# Antibody mutations against an Acetobacter okinawensis sigma factor

Target, a sigma factor or one domain of it: MTSWSTLLTTLFRSEQRKVEALARRKCTDPEQAADVMQDAFMGLSRLAEPDAVNNPGRLLFTTALAFCPR

Starting antibody Fv, heavy and light variable domains: VH: EVQLVESGGGLVQPGGSLRLSCAASGLTVSSYSMRWVRQAPGKGLEWVSLIYSDGSTYYADSVKGRFIISRHNSKNILYLQMNSLRAEDTAVYFCARVSVDDDSSVWGQGTAVTVSA VL: DIQLTQSPSFLSASVGDRVTITCRASQGIVIILAWYQQKPGRAPKLLIYAASNLQSGVPSRFSGSGSGTVFTLTISSLQPEDFATYYCQQSMEFPLTFGQGTKLEIK

Folding the sequences together gives this model.
Amino acid sequence: MTSWSTLLTTLFRSEQRKVEALARRKCTDPEQAADVMQDAFMGLSRLAEPDAVNNPGRLLFTTALAFCPR
Amino acid sequence: EVQLVESGGGLVQPGGSLRLSCAASGLTVSSYSMRWVRQAPGKGLEWVSLIYSDGSTYYADSVKGRFIISRHNSKNILYLQMNSLRAEDTAVYFCARVSVDDDSSVWGQGTAVTVSA
Amino acid sequence: DIQLTQSPSFLSASVGDRVTITCRASQGIVIILAWYQQKPGRAPKLLIYAASNLQSGVPSRFSGSGSGTVFTLTISSLQPEDFATYYCQQSMEFPLTFGQGTKLEIK
Repeated sequence: MTSWSTLLTTLFRSEQRKVEALARRKCTDPEQAADVMQDAFMGLSRLAEPDAVNNPGRLLFTTALAFCPR
Repeated sequence: EVQLVESGGGLVQPGGSLRLSCAASGLTVSSYSMRWVRQAPGKGLEWVSLIYSDGSTYYADSVKGRFIISRHNSKNILYLQMNSLRAEDTAVYFCARVSVDDDSSVWGQGTAVTVSA
Repeated sequence: DIQLTQSPSFLSASVGDRVTITCRASQGIVIILAWYQQKPGRAPKLLIYAASNLQSGVPSRFSGSGSGTVFTLTISSLQPEDFATYYCQQSMEFPLTFGQGTKLEIK
């Protein structure tokens, strides 16, 4: 388990309800909010260059919102 | 102001060696992933090498085994040692600190390397 | 390896036109895509990071969108200073890769 994967897991657990609540307000289909958060987490755990991330929490939020169906 | 300045480019014969330097001010090279990117005349951009803050290094297949990325932390300089140079290594070489999630990316002006008989 | 393919490779347009450049990734890269502008003899200039976020100091006529495998850069009203080559770049997987570039000429 990489330090990046550990950090993302921690952020996912600690921020999940906040991100899901925001996604429910922002996504066209709010019932997909939990799926969107999971997809963002799974996608970002593959990141090759974690040193290039300055704000992991904000990146997780931004990624989740980008996955919302529009 | 954050600045990266490359130097050490020049004309070299095939099979020769050259060391590029990237002097940083306003950022600490050992705190971030740092990259070398090159551009052959009239061509697109190509990633060459990267070093993580922990010292781990990565290379494009075209340079693996010939190029060595390194840094001198107290001098705040990133290096690219280029060995066994080939004509296809002819390019302008840029160093960069790149962020994927904010606007803190910085690029140098580039230094030109010409490999020719 | 993740290949980035830009469309078009060459584009000629008039001042005031709306211009759209597409970048297609051969595998999903979430939103880990940047757009660069490069003028002849100069270093690349970051325009867009994380698919849609405008770099400080970049004019608001530039915008980016997309996620996954298809991304666009849009210039809403082309200006003479926008003559340049544009590159997309992914940092999701090694090797880090750039698109082949889109050369934009002003008529």

The site comprised a target loop, Leu47 to Asn55, and its flanking helices. The heavy chain met the loop's polar residues, including Glu49, Asp51 and Asn54. The light chain covered the start of the loop and a largely nonpolar helical surface including Leu44, Leu59, Thr63 and Phe67.

Every structure and binding outcome here came from computation, not experiment. Each trial mutated the template, meaning the best design so far. Numbering is sequential along each chain, and residues labelled heavy or light belong to the antibody; all others are the target's.

## Trial 1: light serine 91 to isoleucine

After light serine 91 was changed to isoleucine, the antibody was predicted to bind about as before. Both side chains at this CDR-L3 position only grazed Leu47, Ala48 and Glu49, so the added bulk apparently found little to pack against.

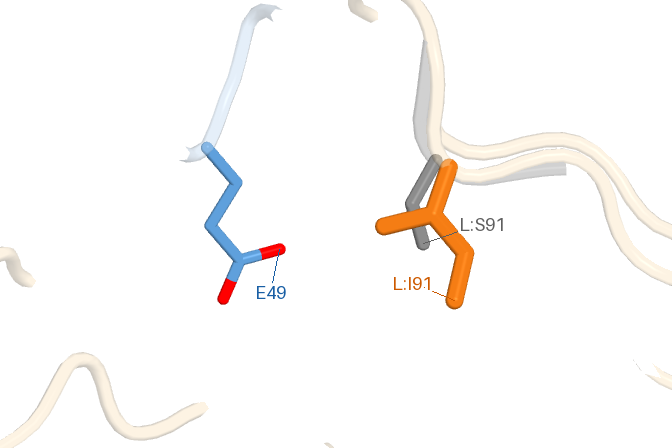
Light serine 91 to isoleucine near Glu49, with the old side chain gray, the new one orange and target residues blue. Throughout, dashed lines are the polar contacts of just the one model drawn; the description keeps to bonds found in a majority of the models.

## Trial 2: light isoleucine 31 to valine, light glutamate 93 to arginine

Light isoleucine 31 to valine and light glutamate 93 to arginine drew a neutral prediction together. Light Val31, in CDR-L1, still rested on Thr63. In CDR-L3, light Arg93 replaced a salt bridge to Arg46 with a nearby like charge. That bridge may have been worth little, though neither mutation was tried alone.

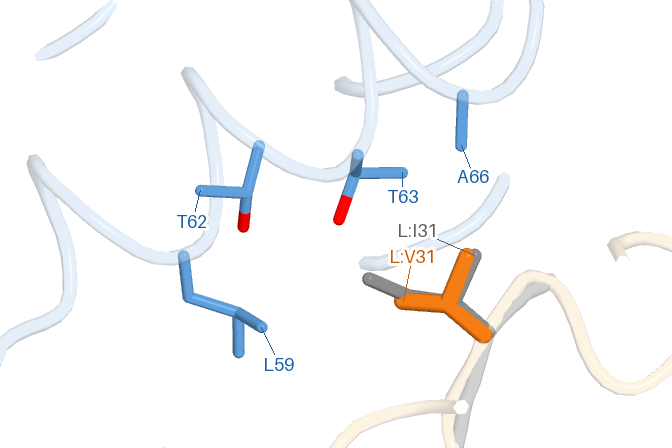
Light isoleucine 31 to valine beside Leu59, Thr62, Thr63 and Ala66.

## Trial 3: heavy aspartate 101 to tyrosine

Predicted affinity for the heavy aspartate 101 to tyrosine variant went down. In CDR-H3, the aspartate had hydrogen-bonded to the backbone of Asn54 and Asn55, while its own backbone bonded to Arg58. Tyrosine gave these up, reaching toward Leu47 and Ala52 and bonding to the Glu49 backbone. Heavy Val100 also lost its backbone bond with Ala52. The new packing apparently could not replace that polar network.

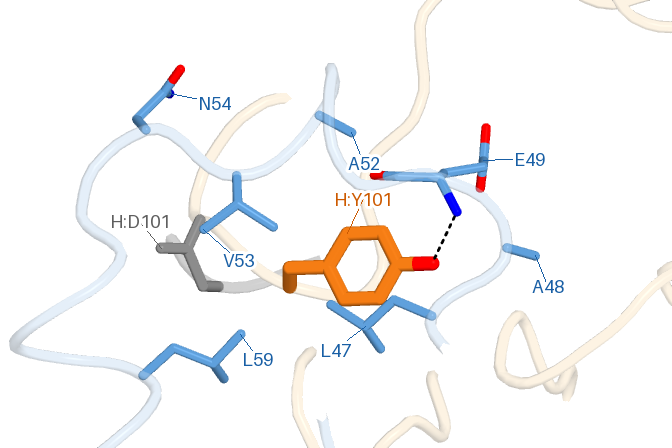
Heavy aspartate 101 to tyrosine among Leu47, Glu49, Ala52, Val53, Asn54 and Leu59.

## Trial 4: light glycine 28 to proline

With light glycine 28 changed to proline, binding was expected to stay about the same. The glycine backbone in CDR-L1 had hydrogen-bonded to Arg46, whereas proline made no lasting target contact. This again suggested that polar contacts to Arg46 contributed little.

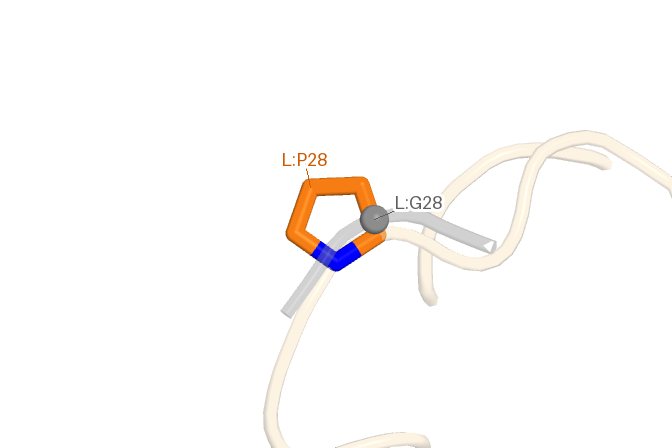
Light glycine 28 to proline, with no target residue near enough to draw.

## Trial 5: heavy aspartate 101 to glutamate

The computed verdict on heavy aspartate 101 to glutamate was a loss. Glutamate kept the bonds to the Asn54 and Asn55 backbone, and both it and heavy Asp102 formed salt bridges with Arg58. However, heavy Ser99 lost its bond to Asn54, and heavy Val100 came off Val53. The extra methylene may have unsettled CDR-H3, suggesting that length mattered as well as charge.

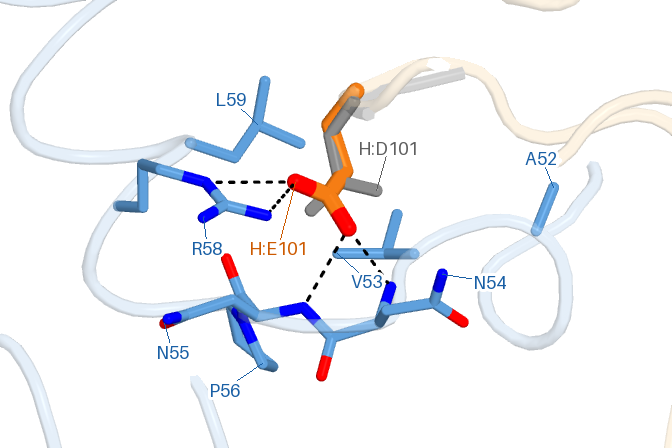
Heavy aspartate 101 to glutamate near Val53, Asn54, Asn55, Arg58 and Leu59.

## Trial 6: light valine 30 to isoleucine

Predicted affinity for the light valine 30 to isoleucine variant held steady. The CDR-L1 valine had packed against Gly43, Thr63 and Phe67. Isoleucine kept those partners and reached Leu44 too, without evident benefit.

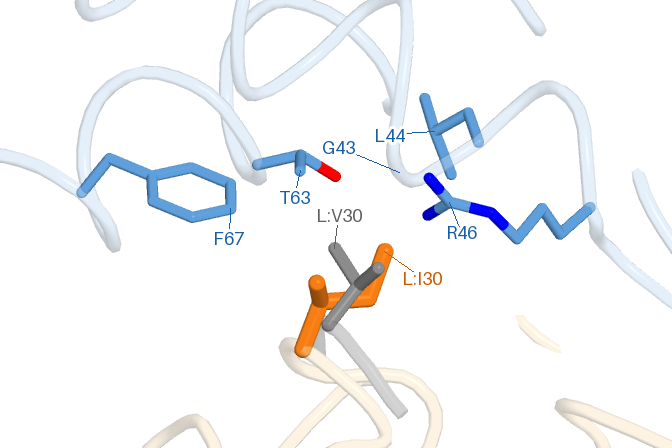
Light valine 30 to isoleucine among Gly43, Leu44, Thr63 and Phe67.

## Trial 7: light valine 30 to leucine

After light valine 30 became leucine, the antibody was predicted to bind more tightly, and this design became the template. Leucine added Leu44 to the valine's contacts, while light Ile32 stopped touching that residue. Isoleucine had reached the same partners, so contacts alone did not explain the gain. Leucine branches farther from the backbone and may have fitted the nonpolar surface better.

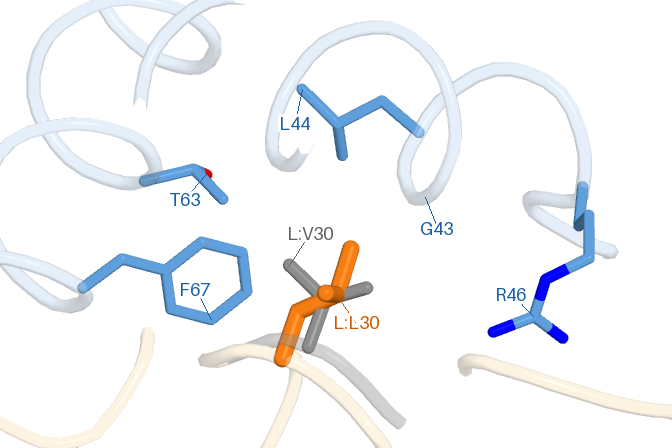
Light valine 30 to leucine among Gly43, Leu44, Thr63 and Phe67.

## Trial 8: heavy aspartate 101 to tyrosine

Heavy aspartate 101 to tyrosine, repeated on the new template, was a predicted loss. The ring again traded the bonds to Asn54, Asn55 and Arg58 for contacts around Leu47, Glu49 and Ala52, and heavy Val100 lost its hold on Ala52. Heavy Asp102 picked up a bond to the Asn54 backbone, apparently too little to compensate.

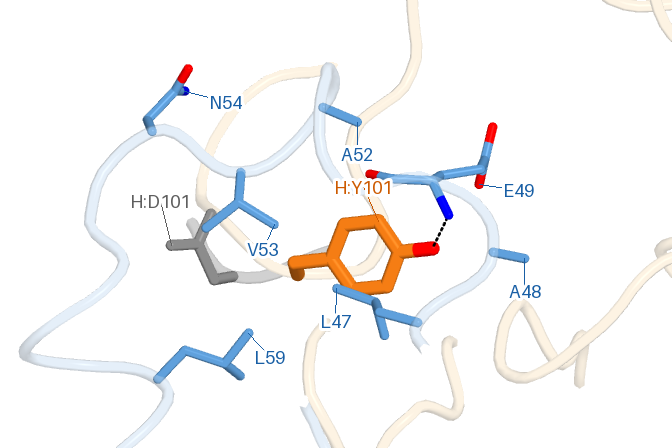
Heavy aspartate 101 to tyrosine near Leu47, Glu49, Ala52, Asn54 and Leu59.

## Trial 9: heavy aspartates 102 and 103 to serine

Predicted affinity stayed the same with heavy aspartates 102 and 103 both changed to serine. Heavy Ser102 still lay against Asn54, although the hydrogen bonds from this position and heavy Ser99 to that residue disappeared. Heavy position 103 had no stable target contact either way. Unlike their CDR-H3 neighbour, these aspartates seemed dispensable.

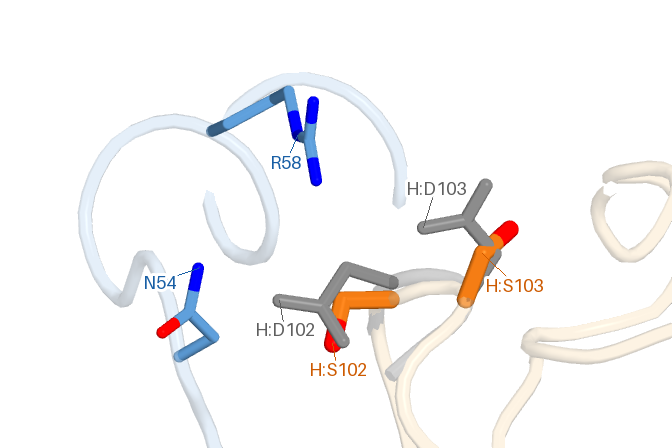
Heavy aspartates 102 and 103 to serine, shown with Asn54 and Arg58.

## Trial 10: heavy aspartate 101 to leucine

After heavy aspartate 101 was replaced by leucine, the antibody was expected to bind far more loosely. The complex could not be modelled reliably, leaving no new contacts to examine. Leucine resembles aspartate in shape, but its side chain cannot accept hydrogen bonds from the Asn54 and Asn55 backbone, a plausible cause of the drop.

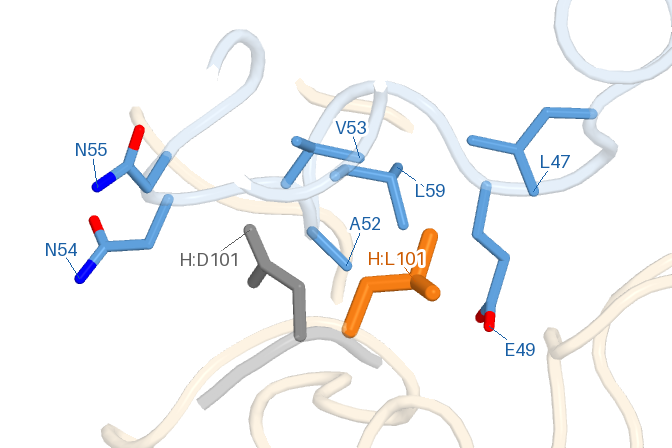
Heavy aspartate 101 to leucine near Val53, Asn54, Asn55 and Leu59.

## Trial 11: heavy serine 53 to alanine, heavy aspartate 102 to glutamate

Heavy serine 53 to alanine with heavy aspartate 102 to glutamate came out as a computed loss. In CDR-H2, alanine kept the backbone bond to Asp51 but lacked serine's side-chain bond. Heavy Glu102 exchanged a hydrogen bond to Asn54 for a salt bridge with Arg58. Either mutation could have been responsible, but as in trial 5, a bridge to Arg58 brought no net gain.

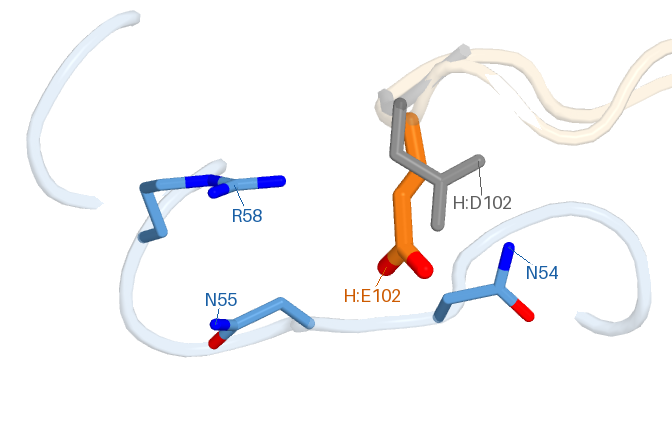
Heavy aspartate 102 to glutamate near Asn54, Asn55 and Arg58.

## Trial 12: light isoleucine 31 to asparagine, light leucine 96 to lysine

Predicted affinity for light isoleucine 31 to asparagine with light leucine 96 to lysine fell sharply, and no dependable binding geometry emerged. In the template, light Ile31 packed against Thr62 and Thr63, while light Leu96 in CDR-L3 merely brushed Glu49. Losing nonpolar packing or crowding in a charge could each have hurt; the trial did not separate them.

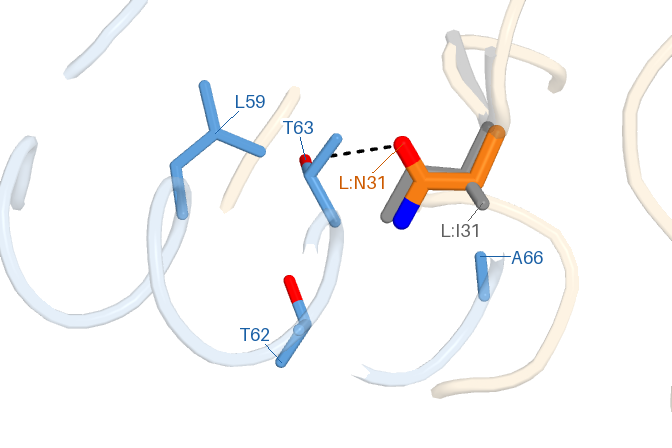
Light isoleucine 31 to asparagine beside Leu59, Thr62, Thr63 and Ala66.

## Trial 13: heavy arginine 97 to methionine

With heavy arginine 97 changed to methionine, the antibody was predicted to bind much as before. The hydrogen bond from this CDR-H3 position to Asn54 vanished. Light Ser91 and light Leu96 gained contact with Glu49, while heavy Tyr52 lost it. Either these shifts balanced out or the arginine's bond mattered little.

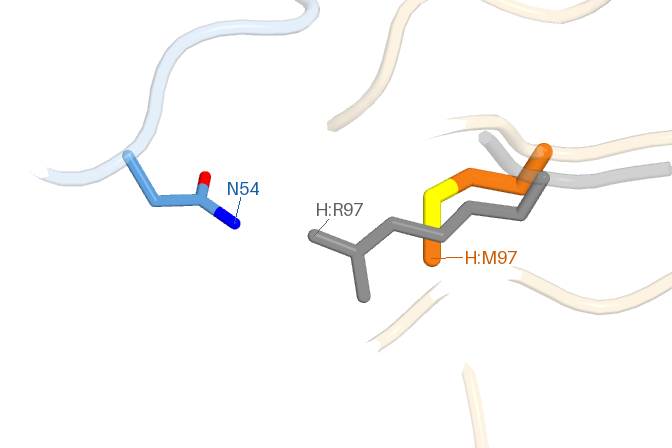
Heavy arginine 97 to methionine near Asn54.

## Trial 14: heavy tyrosine 32 to phenylalanine, light isoleucine 31 to tryptophan

Pairing heavy tyrosine 32 to phenylalanine with light isoleucine 31 to tryptophan gave a large predicted loss and no trustworthy model of the complex. Heavy Tyr32, in CDR-H1, had scarcely reached Asp51, whereas light Ile31 sat against Thr62 and Thr63. Crowding of that helix by tryptophan was a plausible explanation, though neither mutation was isolated.

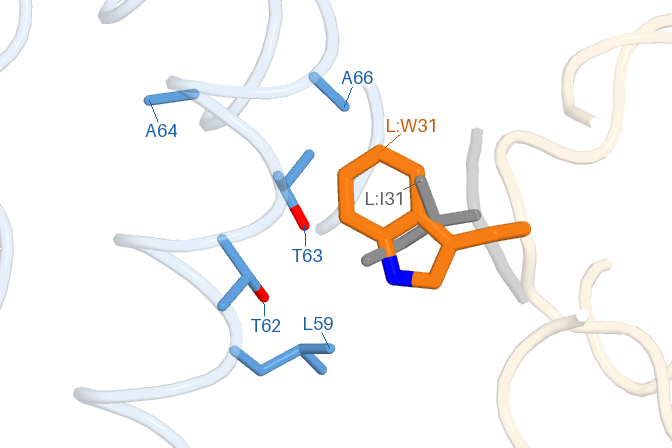
Light isoleucine 31 to tryptophan near Leu59, Thr62, Thr63 and Ala66.

## Trial 15: heavy serine 99 to isoleucine

Predicted affinity for the heavy serine 99 to isoleucine variant went up, and it became the template. The CDR-H3 serine had hydrogen-bonded to Asn54 and the Ala52 backbone; isoleucine packed against both residues instead. Heavy Arg97 also lost its bond to Asn54, and heavy Val100 and heavy Asp101 shed some packing. Covering this part of the loop was apparently worth more than bonds that water could also supply.

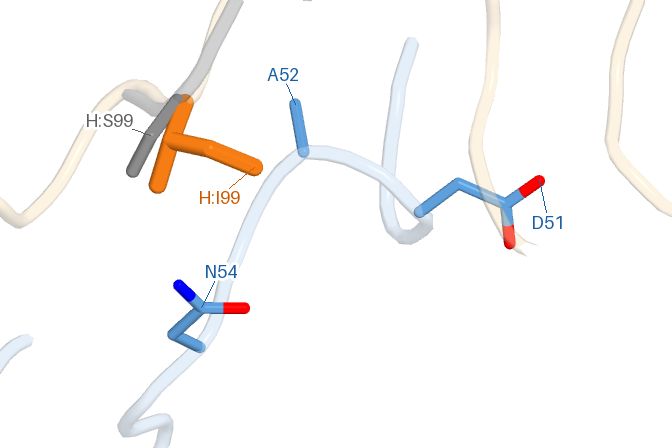
Heavy serine 99 to isoleucine beside Asp51, Ala52 and Asn54.

## Trial 16: heavy tyrosine 52 and heavy serine 53 to lysine

After heavy tyrosine 52 and heavy serine 53 both became lysine, the antibody was expected to bind more tightly, and the pair was kept. In CDR-H2, heavy Lys52 retained the bond to the Ala48 backbone but not the packing on Glu49. Heavy Lys53 bonded to Asp51 only through its backbone, while heavy Ser33 gained a bond to Asp51. Neither lysine formed a salt bridge, so general attraction to the acidic loop may have helped. Their separate contributions remained unknown.

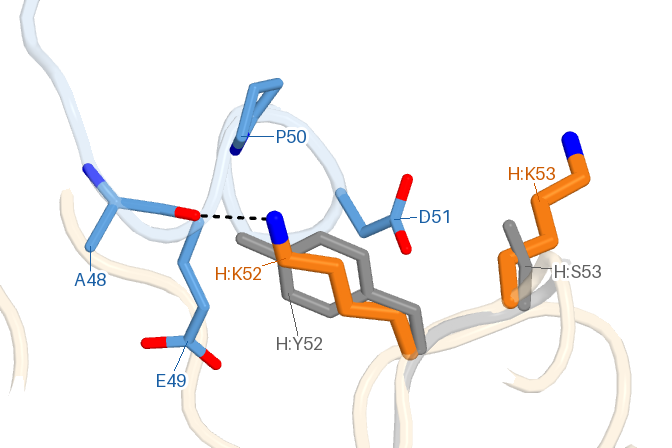
Heavy tyrosine 52 and heavy serine 53 to lysine near Ala48, Glu49, Pro50 and Asp51.

## The final design

The best design carried light Leu30, heavy Ile99, heavy Lys52 and heavy Lys53. It was predicted to bind far better than the starting antibody, with moderate confidence in the modelled interface.

Final sequence: VH: EVQLVESGGGLVQPGGSLRLSCAASGLTVSSYSMRWVRQAPGKGLEWVSLIKKDGSTYYADSVKGRFIISRHNSKNILYLQMNSLRAEDTAVYFCARVIVDDDSSVWGQGTAVTVSA VL: DIQLTQSPSFLSASVGDRVTITCRASQGILIILAWYQQKPGRAPKLLIYAASNLQSGVPSRFSGSGSGTVFTLTISSLQPEDFATYYCQQSMEFPLTFGQGTKLEIK

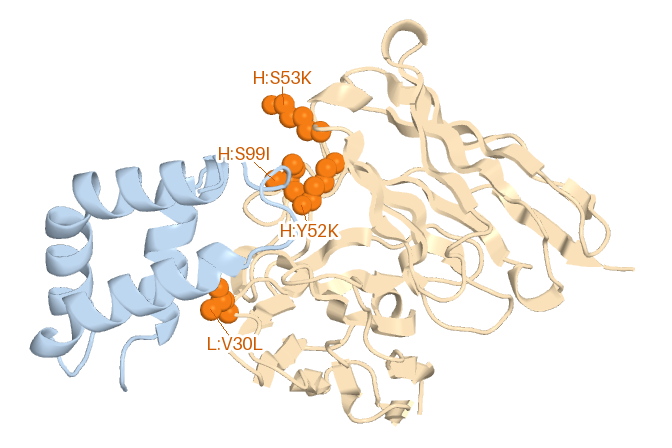
The final complex, with the target pale blue, the antibody pale orange and the mutated side chains as orange spheres.

## What the target wants from a binder

The predictions favored a short, acidic side chain at heavy 101, facing the Asn54 and Asn55 backbone. They favored isoleucine at heavy 99 against Ala52 and Asn54, leucine at light 30 against the helices, and the lysine pair at heavy 52 and 53 beside the acidic loop. The salt bridge from heavy Arg35 to Glu49, the packing of light Ile32, and the backbone bond from light Met92 to Ala48 persisted in the final model, though those positions were never varied.

The predictions argued against longer, aromatic or nonpolar replacements for heavy Asp101. Isoleucine or valine looked safest at light 31, since asparagine and tryptophan each appeared in a pair with a large computed loss. Polar contacts to Arg46 and to the Asn54 side chain seemed largely expendable, and variants that added salt bridges to Arg58 were predicted to bind more weakly.